# Substitutions in a nanobody against sulfur reduction protein DsrE

Target, sulfur reduction protein DsrE: MKVVFHIDELEKWSETGKNVKNLIKASPETTIVVSVNGIAITGYLDSANAEFLNLKEVVFHACANAMRANHVSESSLPEQVIVVPAGVLDLVELQSQGYAYIKP

Starting nanobody, numbered sequentially rather than by an antibody scheme: EVQLQASGGGLVQPGGSLRLSCAASGITSRIKAMSWYRQAPGKQREVVATIYSNGIISYQDSVEGRFTISRDMAKNTVYLQMNSLKPEDTAVYFCNAIVNAGSRQEYWGQGTQVTVSS

Predicted starting complex, target first:
């Protein structure tokens, strides 16, 4: 089973983190990607999200277009975060591979 | 100068197997992900399999259970074992690497043709 969690609102980081942790416990075999765009991109810089971002079971994607729009440099991101060219394209490509889409 | 060298393509009958290799050289920074893509005539390039630096692996639904991606971290080489091949797997296969070296850097190998036909 494969799932992508989409965060495009700053206030959804906490809820998404809880949902992802619950999913890891319920289904440890599930592949989990978190794809972030919009203003939510600045949540990668928020120390409140550090525990979530350090989960080894999760892949984190950052939209390059959102980074430019919000003045987030690649060097400021946590090391594990992977920059993708466009967040919308990332979501389409993941779903075409069979990822379930979840927006908390 | 970064090079991705892909090999192992060829002609095989349906139900056959092939093993693709992609060796990365000239990379001085940590590789975050390595992927296999494919492009069939008249179709868009699509992701087949990805292996992330944290060990997470993702497969396209149409190949899951038949293809296996693996990586030799010491050699910066990624492999794609392709079993139970079907005519719809016919495509040019490309390898890809994502590296952060102060800015996002994405590298592509040359394609290798895989043809599944009787």
């Amino acid at each position: 089973m494969k799932v992508v969690f989409h965060i495009d609102e700053l206030e959804k980081w906490s809820e998404t983190g809880k949902n992802v942790k619950n999913l890891i416990k319920a289904s440890p075999e599930t592949t989990i990607v978190v794809s972030v765009n919009g203003i939510a991109i600045t949540g990668y810089l928020d120390s409140a999200n550090a525990e979530f971002l350090n989960l080894k079971e999760v892949v984190f994607h950052a939209c390059a277009n959102a980074m430019r729009a919000n003045h987030v440099s690649e060097s400021s991101l946590p090391e594990q975060v992977i920059v993708v060219p466009a967040g919308v394209l990332d979501l389409v490509e993941l779903q075409s591979q069979g990822y379930a889409y979840i927006k908390p | 100068e970064v090079q991705l060298q892909a090999s192992g393509g060829g002609l095989v009958q349906p139900g056959g197997s092939l093993r693709l290799s992609c060796a990365a050289s000239g990379i001085t920074s940590r590789i975050k992900a390595m992927s296999w893509y494919r492009q069939a005539p008249g179709k868009q390039r699509e992701v087949v399999a990805t292996i992330y630096s944290n060990g997470i692996i993702s497969y396209q639904d149409s190949v899951e259970g038949r293809f296996t991606i693996s990586r030799d971290m010491a050699k910066n080489t990624v492999y794609l074992q392709m079993n139970s091949l079907k005519p719809e797997d016919t495509a040019v296969y490309f390898c890809n690497a994502i590296v952060n070296a102060g800015s996002r850097q994405e590298y592509w190998g040359q394609g290798t043709q895989v043809t599944v036909s009787s």

All structures and outcomes here are computed predictions, untested by experiment.

## Step 1: N54S and S103R

In the binder's CDR2, N54 hydrogen-bonds to the backbone of target K56, while S103 in CDR3 only grazes target E74. Together, the substitutions are predicted to impair binding severely compared with the parent, the best design so far and here the starting one. The variant cannot be placed reliably on the target. Serine may be too short to reach K56, but either change could be responsible.

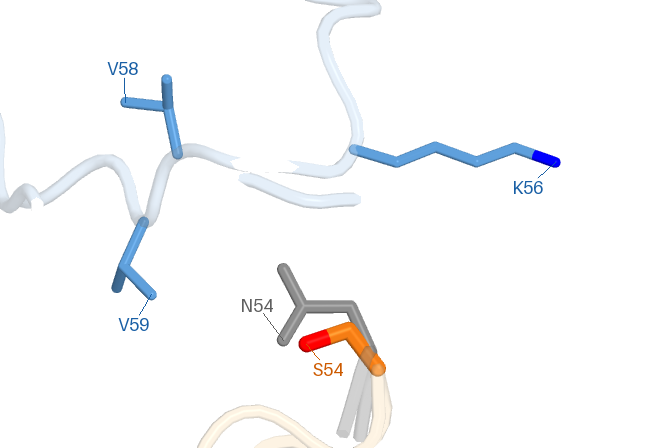
N54S overlaid on the parent's pose near target K56, V58 and V59, with the old side chain gray, the new one orange and target residues blue. Here and below, any dashes link polar atoms that lie close in one sampled model; only those that persist from model to model count as bonds in the text.

## Step 2: A101G

Binder A101, in CDR3, has no lasting contact with the target. Glycine is predicted to improve binding, and this variant becomes the parent.

The G101 backbone hydrogen-bonds to target E74, perhaps because losing the methyl group lets the loop settle closer. Elsewhere, binder Y37 and V47 gain contacts with target E93, and binder Q105 with target P85. Binder R30 loses its salt bridge to target E79, and binder I56 its packing against target V58.

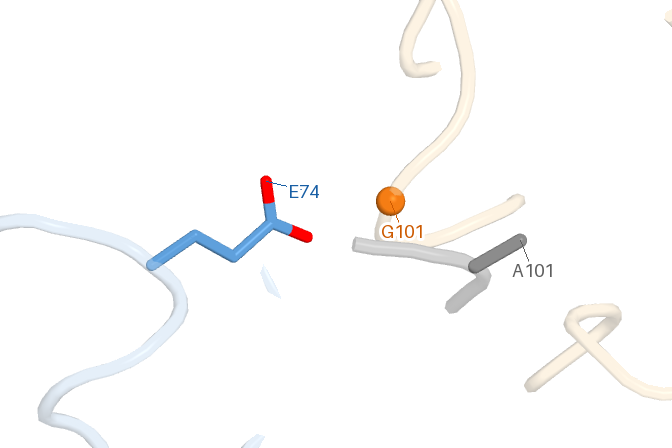
A101G beside target E74.

## Step 3: S58L and I98L

Binder S58, in CDR2, hydrogen-bonds to target Q97 and Y99 and rests against the latter. Binder I98, in CDR3, brushes target I82, V83 and P85. The pair is predicted to impair binding sharply, leaving no dependable model of the complex. Leucine cannot replace serine's hydroxyl, a plausible cause, though I98L may contribute.

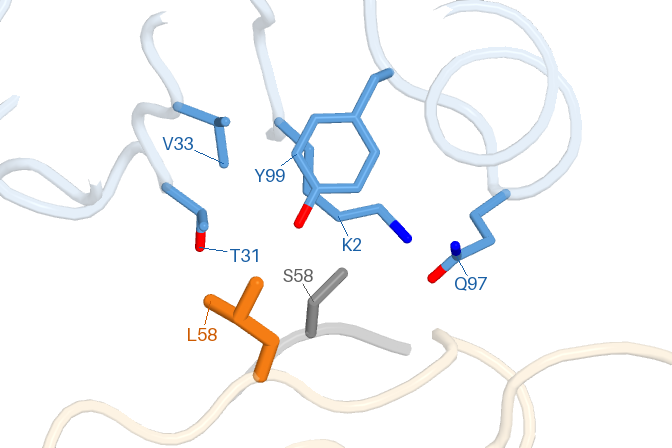
S58L with target K2, T31, V33, Q97 and Y99.

## Step 4: G101R

Binder G101 meets target E74 through a backbone hydrogen bond. Arginine here is predicted to impair binding, so glycine stays. The backbone bond survives and no salt bridge appears, so the contacts do not explain the decline. The loop may simply prefer glycine's flexibility.

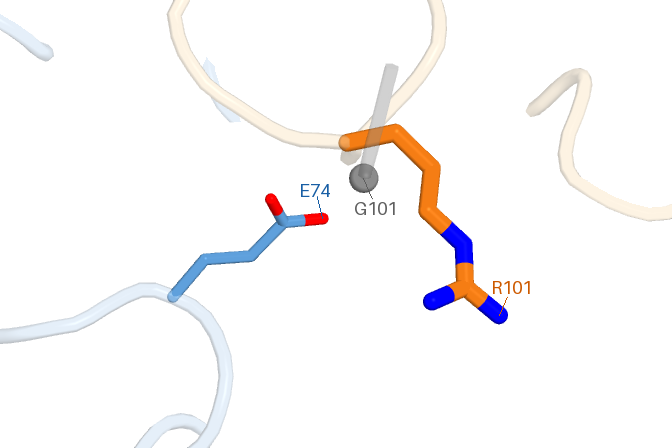
G101R next to target E74.

## Step 5: I57L and N100R

In the binder, CDR2 residue I57 lightly touches target T31, and CDR3 residue N100 lies against target V83, hydrogen-bonding to its backbone. This combination is predicted to improve binding, and both substitutions carry forward.

L57 remains at the margin of T31. R100 lies along target E74, forms a salt bridge with it, and hydrogen-bonds to the backbones of target E74, P78, E79 and V81. Binder K32 also gains a salt bridge to target E79. Arginine's long, positive side chain suits an acidic loop region with available carbonyls, making it the likelier contributor, although neither substitution is tested alone.

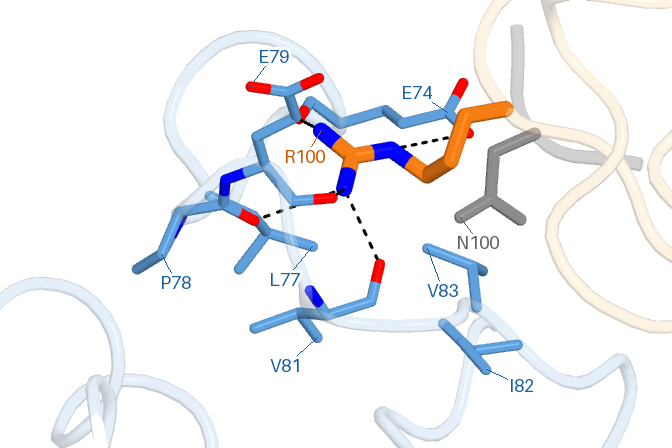
N100R among target E74, L77, P78, E79, V81, I82 and V83.

## Step 6: Q105F

Binder Q105, in CDR3, skims target A64, V83 and P85. Phenylalanine is predicted to leave binding essentially unchanged, and the parent is kept. The ring settles against A64 and P85, but binder Y37 loses its hydrogen bond to target E93. Added nonpolar contact does not guarantee a better design.

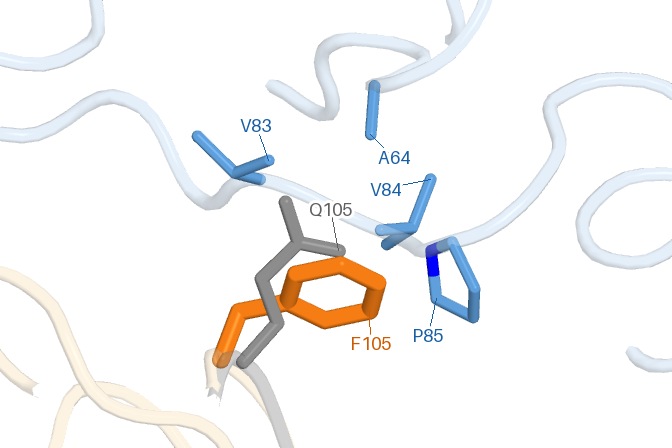
Q105F near target A64, V83, V84 and P85.

## Step 7: K32Q and S58N

Binder K32, in CDR1, pairs with target E79 and leans on target I82, while binder S58 hydrogen-bonds to target Q97 and Y99. Changing both is predicted to impair binding greatly, and the variant's placement becomes uncertain. Glutamine removes the charge, and asparagine, though polar, may be too large for serine's site. Their effects cannot be separated.

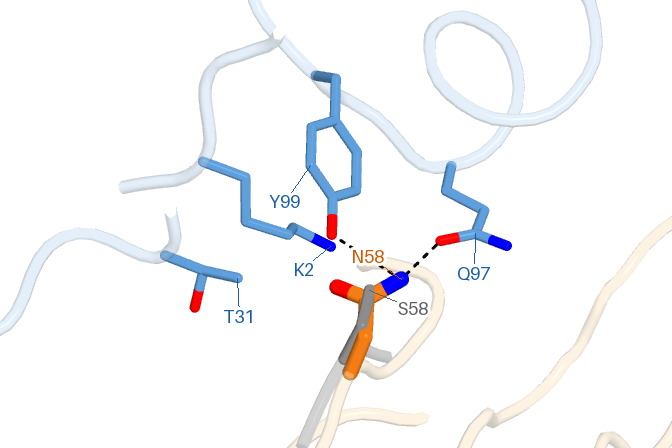
S58N with target K2, T31, Q97 and Y99.

## Step 8: Y52A and S58Y

The ring of binder Y52, in CDR2, covers target V59, H61 and I82. Binder S58 still bonds to target Q97 and Y99. These substitutions are predicted to impair binding heavily, with no trustworthy complex emerging. Alanine would uncover a largely nonpolar patch on the target's strands, and tyrosine could crowd serine's site. Either might be enough.

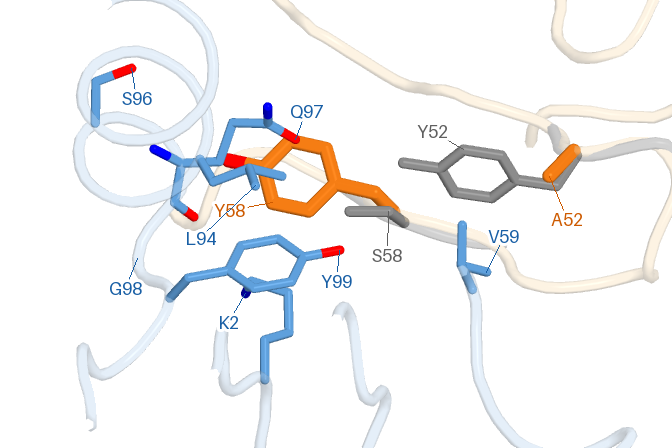
S58Y and Y52A overlaid on the parent's pose, with target K2, V59, L94, S96, Q97, G98 and Y99.

## Step 9: N54L

In this parent, binder N54 makes only glancing contact with target K56, V58 and V59. Leucine alone is predicted to impair binding drastically, and no clear binding mode remains. Such light contacts hardly explain so large an effect. Asparagine's amide may help shape CDR2, or supply the bond to the K56 backbone seen in the starting design.

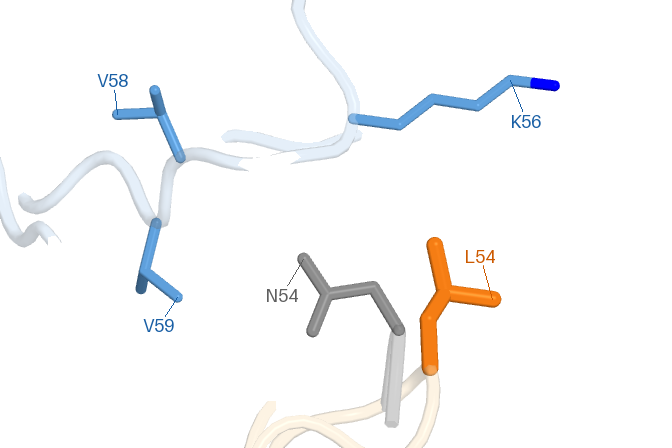
N54L on the parent's pose beside target K56, V58 and V59.

## Step 10: I56R

Binder I56, in CDR2, nestles against target E57, V58 and V59. Arginine is predicted to impair binding severely, leaving the docking unresolved. Although E57 offers an opposite charge, the neighbouring valines probably favor a compact, nonpolar partner.

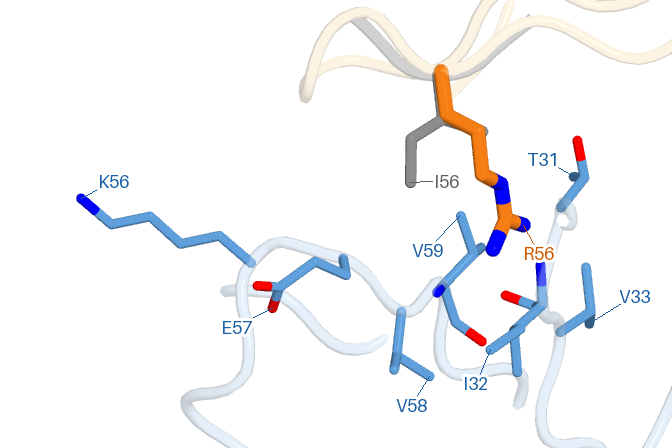
I56R on the parent's pose, with target T31, I32, V33, K56, E57, V58 and V59.

## Step 11: I98F

Binder I98 now rests on target I82. With phenylalanine, the design is predicted to improve binding and becomes the new parent.

F98 keeps the I82 contact and extends to target V84 and P85, although binder Y37 loses its hydrogen bond to target E93. The broad ring probably covers this hydrophobic stretch better than an aliphatic side chain can.

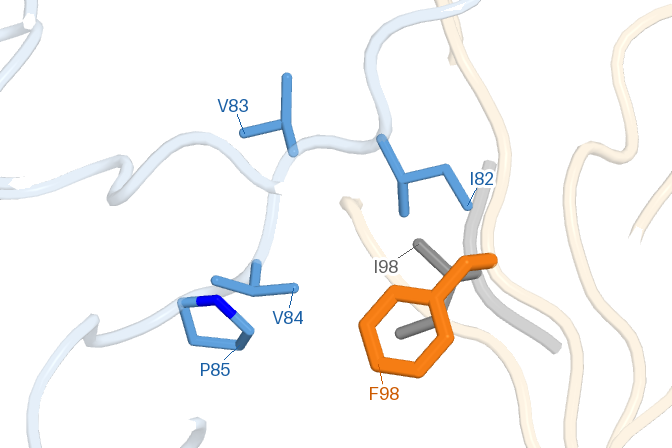
I98F against target I82, V83, V84 and P85.

## Step 12: I56R

The substitution from step 10 returns in the parent carrying F98, where binder I56 still sits against target E57, V58 and V59. It is again predicted to impair binding greatly, with no settled position on the target. Broader packing in CDR3 apparently cannot offset the change in CDR2.

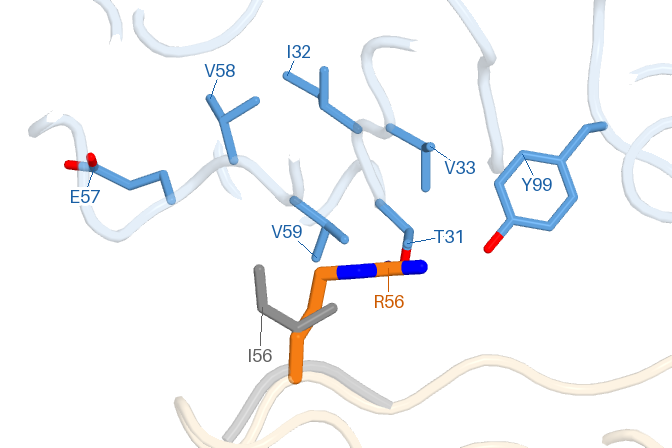
I56R overlaid on the parent's pose near target T31, I32, V33, E57, V58, V59 and Y99.

## Step 13: R100S

Binder R100 forms a salt bridge with target E74 and bonds to the backbones of target E74, P78, E79 and V81. Serine is predicted to impair binding sharply, and the complex is no longer well defined. A short, neutral side chain presumably cannot span those groups. This supports a role for R100 in step 5.

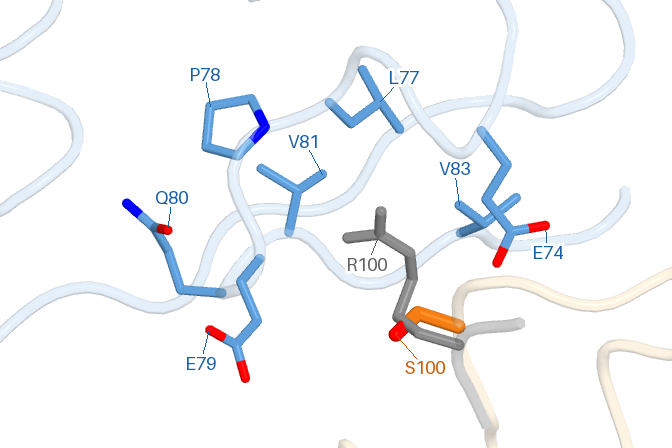
R100S on the parent's pose, with target E74, L77, P78, E79, Q80, V81 and V83.

## Step 14: G101D

Binder G101 retains its backbone bond to target E74. Aspartate is predicted to impair binding heavily, yielding no credible arrangement of the proteins. Alanine and arginine also trail glycine, suggesting that side chains fit poorly here, and aspartate probably adds repulsion from E74.

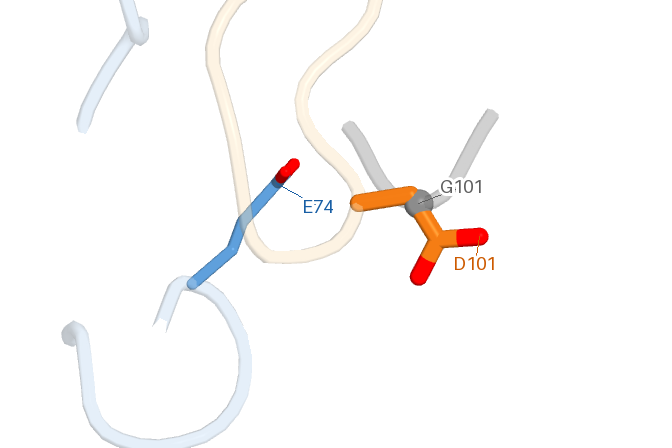
G101D overlaid on the parent's pose beside target E74.

## Step 15: Y52L and N54L

Binder Y52 lies over target V59 and I82, and binder N54 hydrogen-bonds to the target K56 backbone. The double substitution is predicted to impair binding drastically, leaving the binder's position in doubt. N54L alone has a similar effect in step 9, so this says little about leucine at 52.

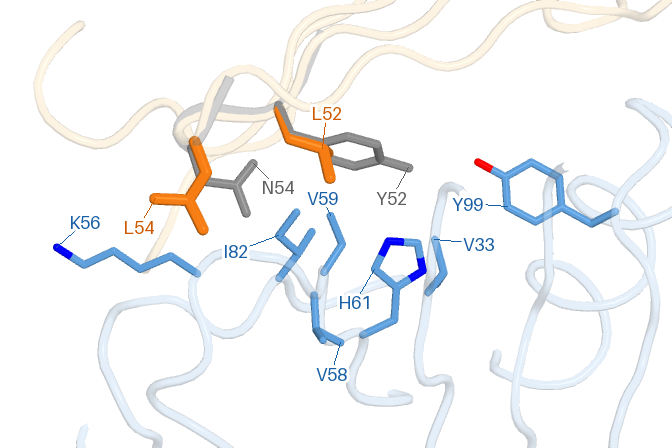
Y52L and N54L on the parent's pose, with target V33, K56, V58, V59, H61, I82 and Y99.

## Step 16: R100T

Binder R100 links target E74 with the loop backbone around target E79. Threonine is predicted to impair binding severely, and no convincing complex forms in the model. Like serine, it lacks arginine's reach and charge. Earlier parents manage with asparagine, which bonds to target V83 instead, and these shorter residues may be unable to make either set of contacts.

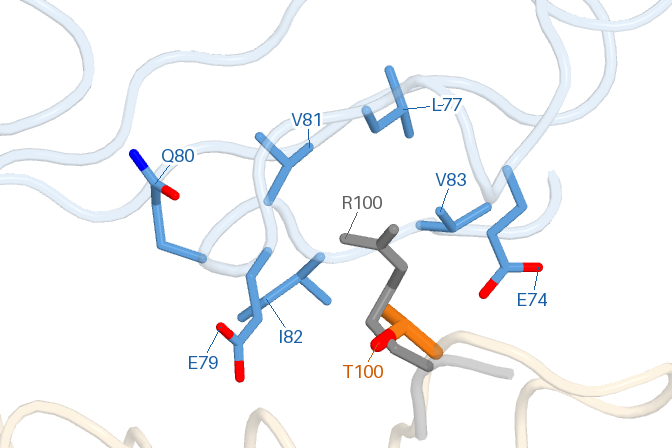
R100T on the parent's pose among target E74, L77, E79, Q80, V81, I82 and V83.

## Step 17: N54G

Binder N54 holds its hydrogen bond to the target K56 backbone. Glycine, too, is predicted to impair binding greatly, with no stable placement found. Since both glycine and leucine fare poorly, the missing amide is a likelier explanation than size alone.

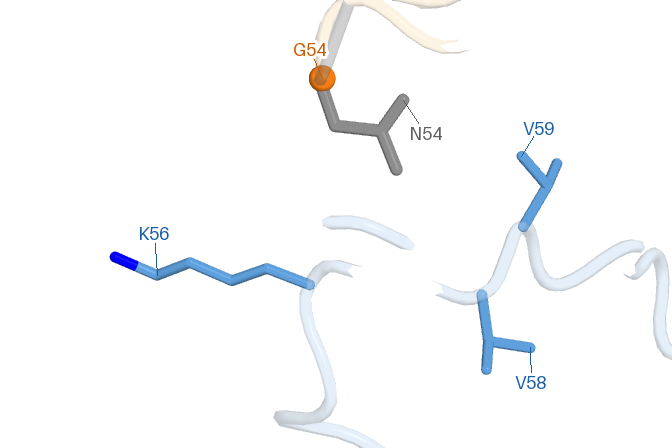
N54G overlaid on the parent's pose near target K56, V58 and V59.

## What this target wants from a binder

The best design is the parent from step 11, carrying I57L, I98F, N100R and A101G. It is predicted to bind far better than the starting nanobody, with a confidently modelled interface.

Final sequence: EVQLQASGGGLVQPGGSLRLSCAASGITSRIKAMSWYRQAPGKQREVVATIYSNGILSYQDSVEGRFTISRDMAKNTVYLQMNSLKPEDTAVYFCNAFVRGGSRQEYWGQGTQVTVSS

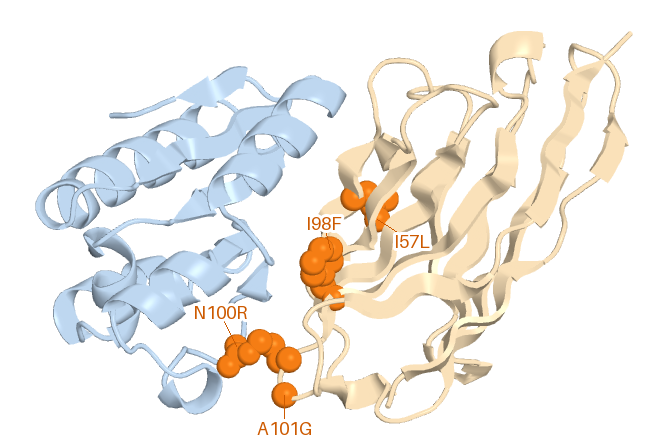
The final complex, with the target pale blue, the binder pale orange and side chains that differ from the start as orange spheres.

In the binder's CDR3, the predictions favor an aromatic ring at 98 over target I82, V84 and P85, arginine at 100 to engage target E74 and the nearby backbone, and glycine at 101 beside E74. Binder Q105 rests on target V83, and a ring there offers no clear gain.

In CDR2, they favor keeping N54 for the target K56 backbone and nonpolar I56 against target E57, V58 and V59. Binder Y52, over target V59 and I82, and the small hydroxyl of binder S58, bonded to target Y99, also seem worth keeping, though neither is changed alone.

Other binder residues complete the modelled interface. K32 leans on target I82, while V47, Q60 and D61 meet target Q97. The acidic D61 and E64, along with the Y59 backbone, hold target K2.

The predictions disfavor serine or threonine at binder position 100, side chains at 101 (especially an acidic one), arginine at 56, loss of the amide at 54 and, less certainly, larger residues at 58.